Biochemist: One valine stands out on this target, a cyanobacterial DUF1823 domain-containing protein, with nanobody side chains gathered all around it.
The target sequence: MTDLPPLNADTIWAILNDTIDDTIANRLVCHYLGYDDKTVDPQWLEAYPDPPNFIESRPAVVKLTRSIPPENKQLLKEQLGFGGYKVDELVPRKTRRATMANWLLSYMQQNQIPL
The starting nanobody: QVQLVESGGGLVQAGDSLRLSCAASGRTLSNFIMAWFRQAPGKEREFVAAIRWSDGKTYYADSVRGRFTISKDNAKNTVNLRMNSLKSEDTAIYYCAAFEVEPLSDDGFLVSDDYWGQGTQVTVSS

Computed backbone of the complex, before any changes:
Amino acid sequence: MTDLPPLNADTIWAILNDTIDDTIANRLVCHYLGYDDKTVDPQWLEAYPDPPNFIESRPAVVKLTRSIPPENKQLLKEQLGFGGYKVDELVPRKTRRATMANWLLSYMQQNQIPL
Amino acid sequence: QVQLVESGGGLVQAGDSLRLSCAASGRTLSNFIMAWFRQAPGKEREFVAAIRWSDGKTYYADSVRGRFTISKDNAKNTVNLRMNSLKSEDTAIYYCAAFEVEPLSDDGFLVSDDYWGQGTQVTVSS
Repeated sequence: MTDLPPLNADTIWAILNDTIDDTIANRLVCHYLGYDDKTVDPQWLEAYPDPPNFIESRPAVVKLTRSIPPENKQLLKEQLGFGGYKVDELVPRKTRRATMANWLLSYMQQNQIPL
Repeated sequence: QVQLVESGGGLVQAGDSLRLSCAASGRTLSNFIMAWFRQAPGKEREFVAAIRWSDGKTYYADSVRGRFTISKDNAKNTVNLRMNSLKSEDTAIYYCAAFEVEPLSDDGFLVSDDYWGQGTQVTVSS
């Protein structure tokens, strides 16, 4: 399946606000990691020969977090004004979707994809 | 890696008190929020209480405010939850959680990693 939402600010907000389902959010990240066109880095393939599930796999989402450049770790705030989640919202499904959103926004900035 | 070990659960009667402890090891907690969540059978995991390690600021779910107290011990790297006036609806598995956080606002956070204990059962008989 290659019918994914466009990579833009509305899609990032849809991930943050839970208006796009887990499967679509996860496919989007895996698509831009290069799994669909087999351009994914060898170190990703060594750890995850098949596209990982970033919501269900803590090791996978930790690897994703650590791949975000340090200067891009606050892009959700800097680019979108996202204020973060409150402590009562810090369940893994929600926080891991936010990591996926942050990674996608970092990808957009690195590849000069407009918001 | 952070390892979390909960203790202090058990079977008690309504109106009783319990104290839960969570020992954290593996890393310094300076940029962490430590929390208790609970999960009753057939329900989603819900927030109970949290403490920000850096300054000790505490947070409580409405359902436990005034009855539960979260505290930390910096020297022992432990978080405690004193639960007073327990009710049958407090019956759940209680999970200690550690969130490595980046604050984006005063009370808004982005989590870079999450760690969870195995849980400790609290059962309140009516």
How does the pair fit together?

Structural biologist: Every structure and binding outcome here is a computational estimate, and none has been measured. Numbering runs sequentially along each chain, without an antibody scheme. That valine, target Val87, meets binder Ile33, Phe47, Ala50, Tyr59 and Phe109. The binder's CDR3 loop makes most of the other contacts, across several target helices and a glycine-rich loop. The starting design is our first running best.

Biochemist: What does p.Asp113Ser do in CDR3?

Structural biologist: Predicted affinity is essentially unchanged, so the running best stays. Serine gives up the salt bridge to target Arg58 and only grazes target Val62, suggesting that this charge pair contributes little.

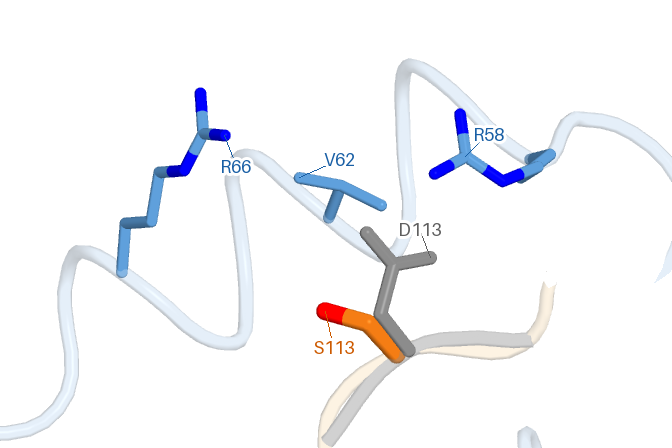
The p.Asp113Ser site with target Arg58, Val62 and Arg66; close-ups show old side chains in gray, new ones in orange and target residues in blue. The close-ups each come from a single predicted structure, whose polar contacts are dashed; some don't hold up in repeat predictions, and the text doesn't count them.

Biochemist: And p.Pro103Ile, in the same loop?

Structural biologist: It comes out level in the prediction and is not kept. Proline and isoleucine both just brush target Gln74, although binder Glu102 stops resting against that residue. With so little contact, the side chain at 103 probably matters little.

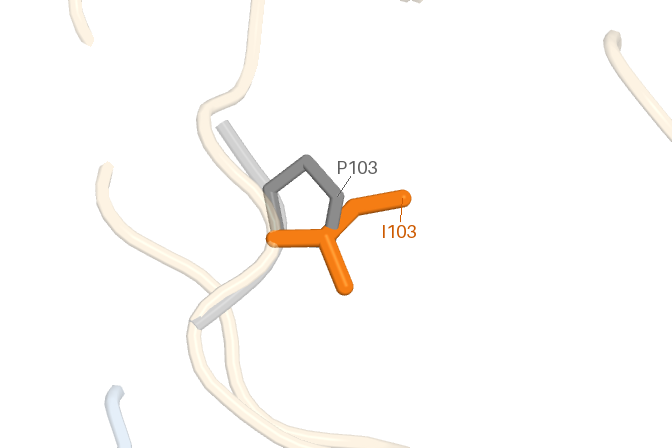
The p.Pro103Ile site, with no target residue near enough to be drawn.

Biochemist: What about p.Tyr59Asp + p.Gly108Asp, in CDR2 and CDR3?

Structural biologist: The modelled interaction gets much weaker. Asp108 gains a salt bridge to target Lys86, but Asp59 abandons target Val87, and binder Ser105 loses its hydrogen bond to the backbone of target Gly83. Uncovering the valine or crowding the target loop could each be responsible.

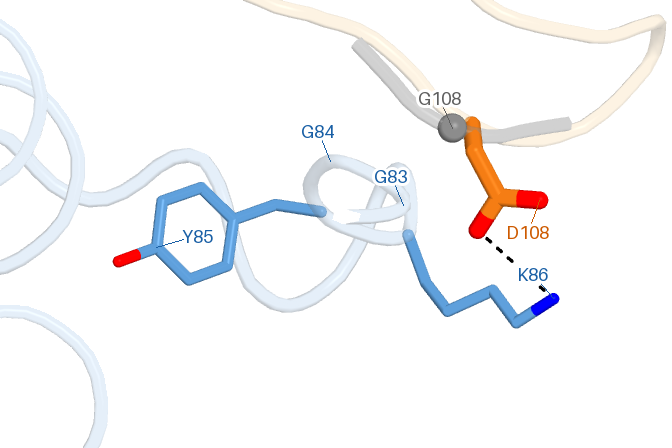
The p.Gly108Asp site with target Gly83, Gly84, Tyr85 and Lys86.

Biochemist: How does p.Phe99Ile + p.Ser112Ala fare, both in CDR3?

Structural biologist: Predicted affinity rises, and this becomes the running best. Ile99 lies against target Leu90 as phenylalanine did, while Ala112 remains marginal near target Thr65. Binder Phe109 now reaches Leu90, though binder Val111 lets go of it. The hydrophobic side chains may fit together better, but neither substitution can be credited alone.

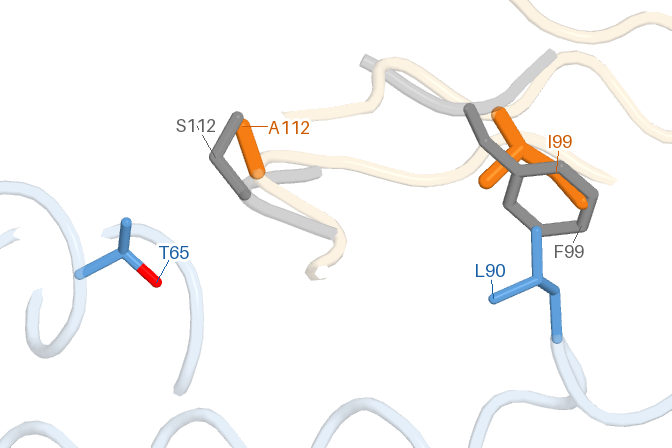
The p.Phe99Ile and p.Ser112Ala sites with target Thr65 and Leu90.

Biochemist: What happens with p.Ser105Gln + p.Phe109Gly?

Structural biologist: It falls far behind in the prediction. Gly109 keeps the backbone hydrogen bond to target Tyr85 but has no side chain to cover target Val87 and Leu90. Gln105 loses the bond to target Gly83, and binder Leu104 pulls away from target Lys77 and Gly83. Lost hydrophobic cover and a looser loop are both plausible causes.

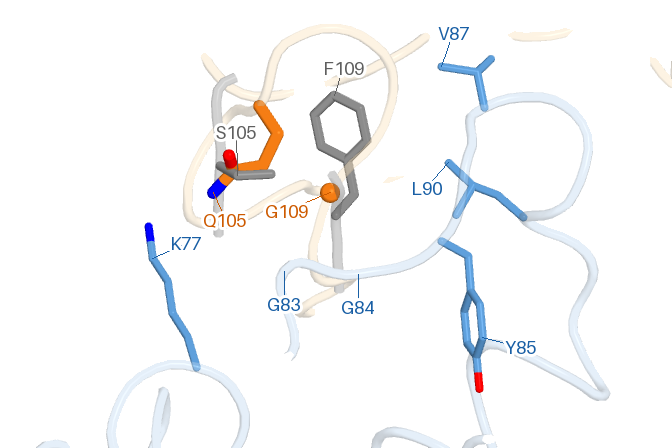
The p.Ser105Gln and p.Phe109Gly sites with target Lys77, Gly83, Tyr85, Val87 and Leu90.

Biochemist: And p.Tyr59Phe + p.Asp113Trp?

Structural biologist: That pair is computed to be strongly unfavorable. Phe59 still covers target Val87. Trp113 trades the salt bridge with target Arg58 for contacts with target Val62, Thr65 and Arg66, while binder Ser105 and Leu110 leave target Gly83 and Leu76, respectively. Serine dropped that bridge harmlessly, so I suspect the bulky ring displaces CDR3, though the lost tyrosine hydroxyl could also matter.

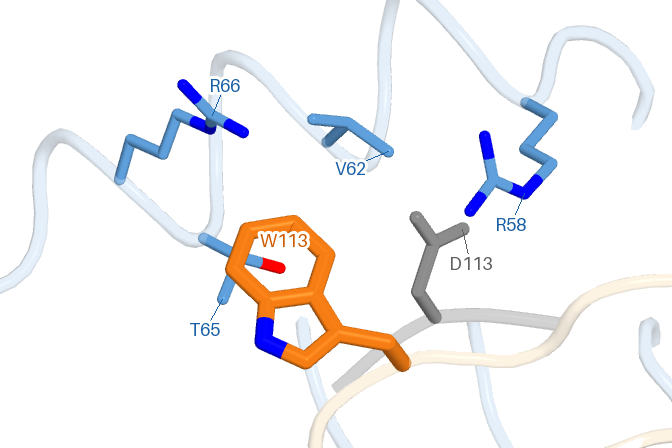
The p.Asp113Trp site with target Arg58, Val62, Thr65 and Arg66.

Biochemist: Where does p.Leu104Ile + p.Asp114Asn land?

Structural biologist: Predicted affinity falls sharply. Ile104 preserves leucine's contacts with target Lys77, Gly83 and Gly84. Neutral Asn114 loses both the salt bridge to target Arg96 and the backbone hydrogen bond to target Arg58, and binder Phe109 slips off target Val87. The missing charge is the likelier cause, but it is not isolated.

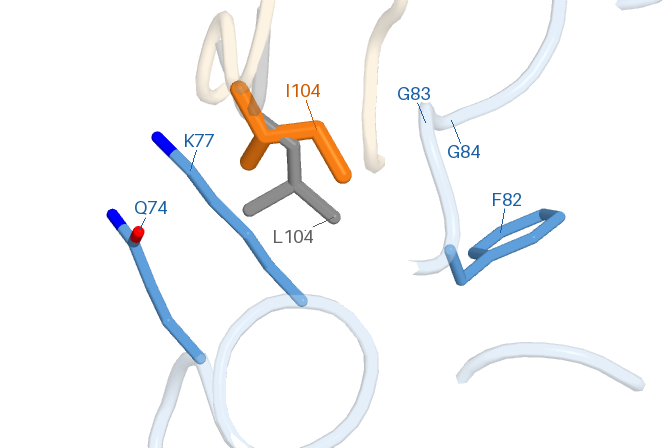
The p.Leu104Ile site with target Gln74, Lys77, Phe82, Gly83 and Gly84.

Biochemist: What about p.Phe109Leu + p.Asp114Asn?

Structural biologist: It ranks far worse, and the prediction cannot place the nanobody reliably, so there are no new contacts to interpret. The substitutions remove the ring over target Val87 and Leu90 and the charge facing target Arg96. Either loss could matter.

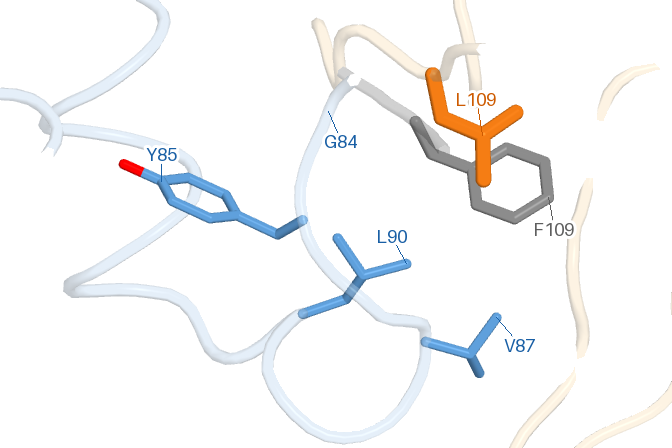
The p.Phe109Leu site with target Gly84, Tyr85, Val87 and Leu90.

Biochemist: And p.Phe109Tyr by itself?

Structural biologist: The modelled interaction gets stronger, and Tyr109 joins Ile99 and Ala112 in the running best. Like phenylalanine, it bonds to the backbone of target Tyr85 and covers target Val87 and Leu90. The hydroxyl has no evident target partner, so the contacts do not explain the gain.

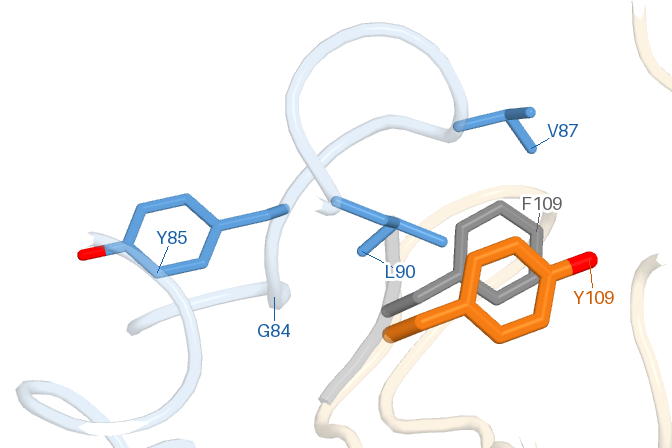
The p.Phe109Tyr site with target Gly84, Tyr85, Val87 and Leu90.

Biochemist: What comes of p.Ser105Thr + p.Tyr109Ile?

Structural biologist: A large drop in predicted affinity. Ile109 retains tyrosine's partners, but Thr105 lacks the hydrogen bond to target Gly83. Binder Ile33 also leaves target Val87, and binder Leu104 loosens against target Lys77 and Gly83. A branched side chain may support the surrounding interface less well than a flat ring, though this pair cannot establish that.

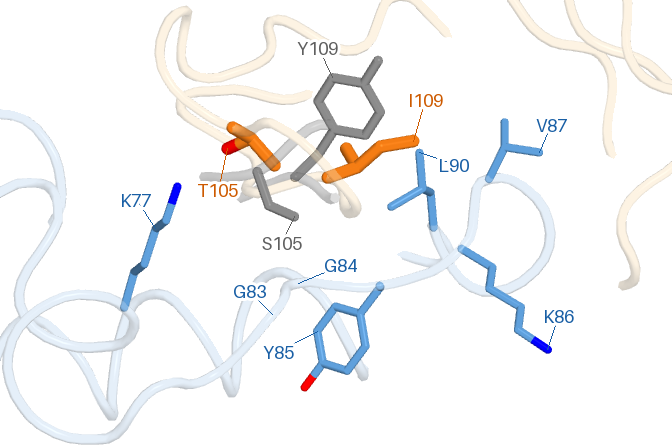
The p.Ser105Thr and p.Tyr109Ile sites with target Lys77, Gly83, Tyr85, Val87 and Leu90.

Biochemist: How about p.Gly108Tyr + p.Tyr115Gly, both in CDR3?

Structural biologist: This variant comes out behind in the prediction. Tyr108 leans on target Gly84 and Lys86, while Gly115 gives up tyrosine's contact with target Arg58. As in the Asp108 variant, binder Leu104 leaves Gly84 and binder Ser105 loses its bond to target Gly83. That hints at crowding from 108, although both variants carry another substitution.

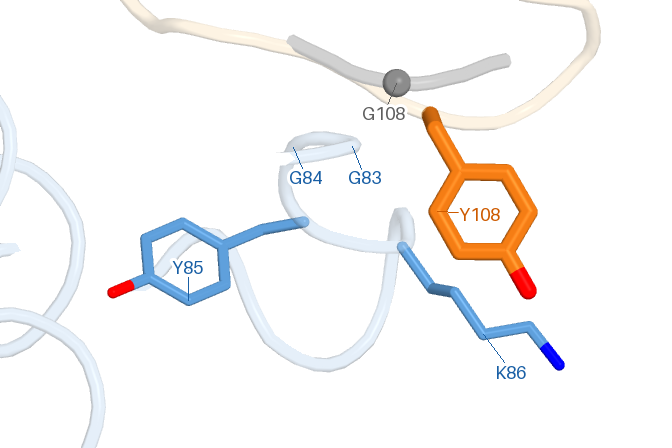
The p.Gly108Tyr site with target Gly83, Gly84, Tyr85 and Lys86.

Biochemist: What does the charge reversal p.Glu102Arg do?

Structural biologist: The modelled interaction gets weaker. Glutamate only skims target Lys73 in the running best, whereas arginine hydrogen-bonds to its backbone. Placing a positive charge near that lysine may cost more than the new bond returns.

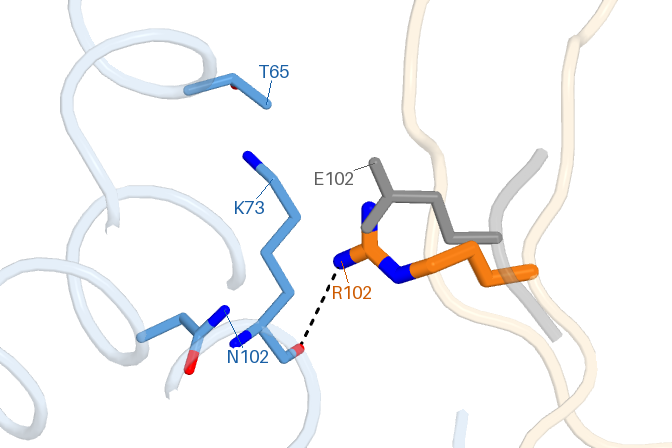
The p.Glu102Arg site with target Thr65, Lys73 and Asn102.

Biochemist: And p.Ser105Thr alone?

Structural biologist: Predicted affinity holds steady, and serine stays. Threonine also offers a hydroxyl, keeping the hydrogen bond and close contact with target Gly83. The earlier drop with p.Ser105Thr + p.Tyr109Ile therefore points to Ile109, alone or in combination.

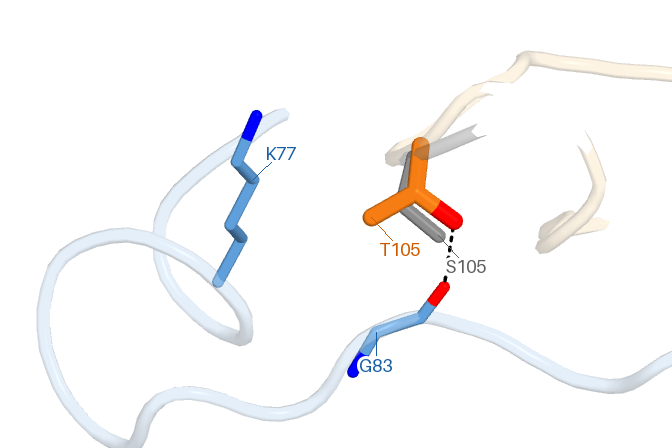
The p.Ser105Thr site with target Lys77 and Gly83.

Biochemist: What about p.Val101Ile + p.Pro103Lys in CDR3?

Structural biologist: It ranks alongside the running best without replacing it. Residue 101 stays at the fringe of target Leu90, and binder Glu102 picks up a hydrogen bond to target Gln74. Residue 103 bonds to Gln74 through its backbone, which lysine can do as well as proline.

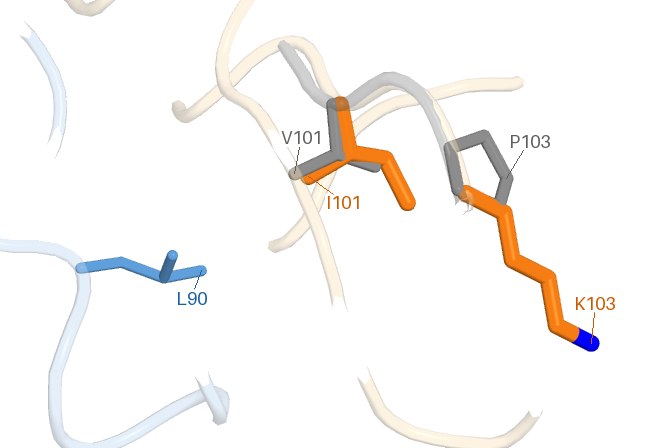
The p.Val101Ile and p.Pro103Lys sites with target Leu90.

Biochemist: How does p.Ile99Leu + p.Leu104Met compare?

Structural biologist: The computed effect is neutral, so neither is carried forward. Leu99 still meets target Leu90. Met104 lies along target Lys77, Gly83 and Gly84, though without leucine's contact with target Gln74 or its backbone bond to Lys77. Aliphatic replacements of similar size seem acceptable here, at least together.

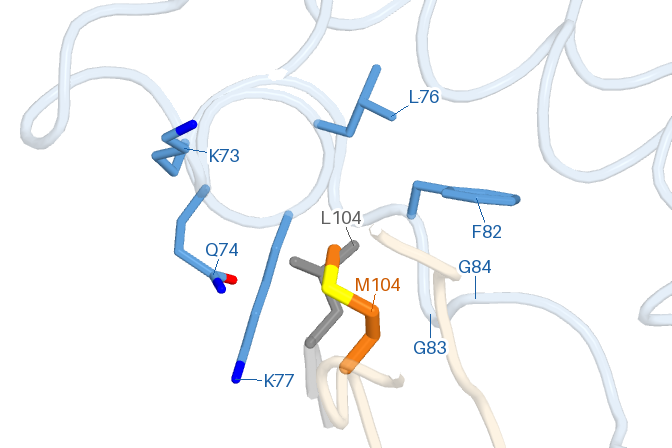
The p.Leu104Met site with target Gln74, Lys77, Phe82, Gly83 and Gly84.

Biochemist: And p.Ala112Asp + p.Asp114Glu?

Structural biologist: It comes out ahead in the prediction and becomes the running best. Where alanine hardly reached the target, Asp112 rests against target Thr65 and forms a salt bridge with target Lys73. Glu114 keeps the bridge to target Arg96 and regains the backbone bond to target Arg58. Acids plausibly suit this basic surface, but their separate contributions are unknown.

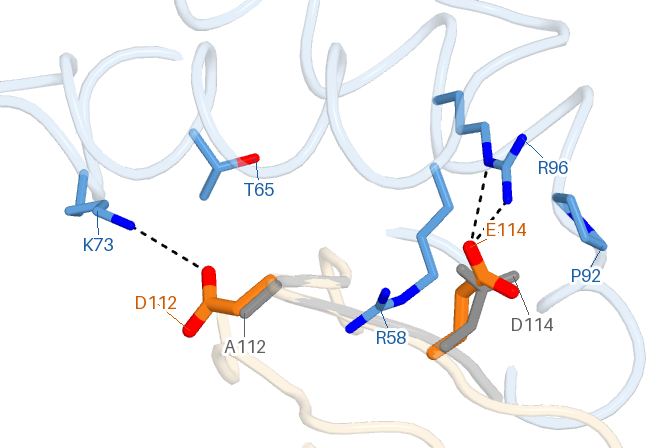
The p.Ala112Asp and p.Asp114Glu sites with target Arg58, Thr65, Lys73 and Arg96.

Biochemist: What does p.Leu104Val do?

Structural biologist: Predicted affinity falls. Valine keeps the backbone bond to target Lys77, but of leucine's close contacts with target Gln74, Lys77, Phe82, Gly83 and Gly84, only Gly83 remains. Binder Asp112 also loses its bridge to target Lys73. Valine is probably too short to fill this space.

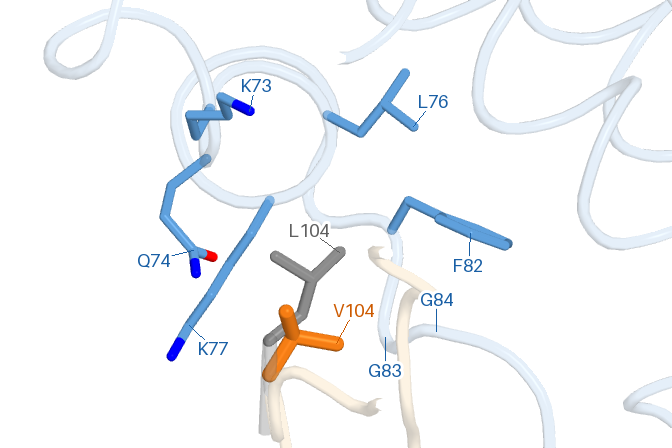
The p.Leu104Val site with target Lys73, Gln74, Lys77, Phe82, Gly83 and Gly84.

Biochemist: And p.Ile99Trp + p.Leu104His?

Structural biologist: The modelled interaction weakens greatly. Trp99 extends from target Leu90 to Val91 and Pro92, while His104 retains only target Lys77 and Gly83 and loses the backbone bond. The bridge from binder Asp112 to target Lys73 disappears too. Excess bulk at 99 or a polar ring at 104 could each unsettle CDR3.

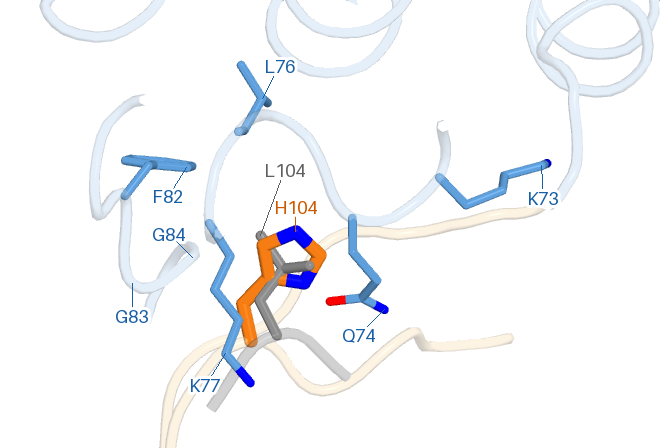
The p.Leu104His site with target Lys73, Gln74, Lys77, Phe82, Gly83 and Gly84.

Biochemist: Which design is best overall?

Structural biologist: The one carrying p.Phe99Ile + p.Phe109Tyr + p.Ser112Asp + p.Asp114Glu. It ranks far better than the start, with a confidently predicted interface.
Its sequence: QVQLVESGGGLVQAGDSLRLSCAASGRTLSNFIMAWFRQAPGKEREFVAAIRWSDGKTYYADSVRGRFTISKDNAKNTVNLRMNSLKSEDTAIYYCAAIEVEPLSDDGYLVDDEYWGQGTQVTVSS

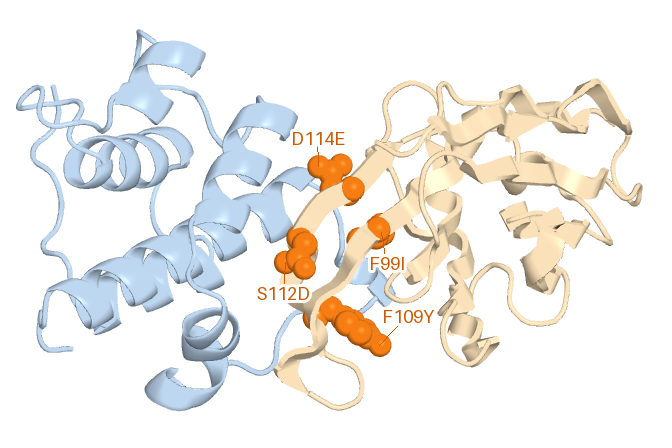
The whole final complex, with the target in pale blue, the binder in pale orange and side chains that differ from the start as orange spheres.

Biochemist: So what does this target want from a binder?

Structural biologist: The predictions favor hydrophobic cover for target Val87 and Leu90: an aromatic ring at binder 109, preferably tyrosine, and a medium aliphatic residue at 99, supported by binder Ile33, Phe47 and Tyr59. Along the target's glycine-rich loop, they favor leucine or perhaps methionine at binder 104, a small hydroxyl side chain at 105 and probably glycine at 108, with the backbone of 109 bonded to target Tyr85. Facing target Lys73 and Arg96, they favor acids at binder 112 and 114. Binder 101 and 103 appear tolerant.

They disfavor arginine at binder 102 and valine at 104. On the less certain evidence of paired substitutions, they also argue against tryptophan at 99 or 113, removing the ring at 59 or 109, and neutralizing 114. An added contact often fails to help in these models when CDR3 loses its hold elsewhere.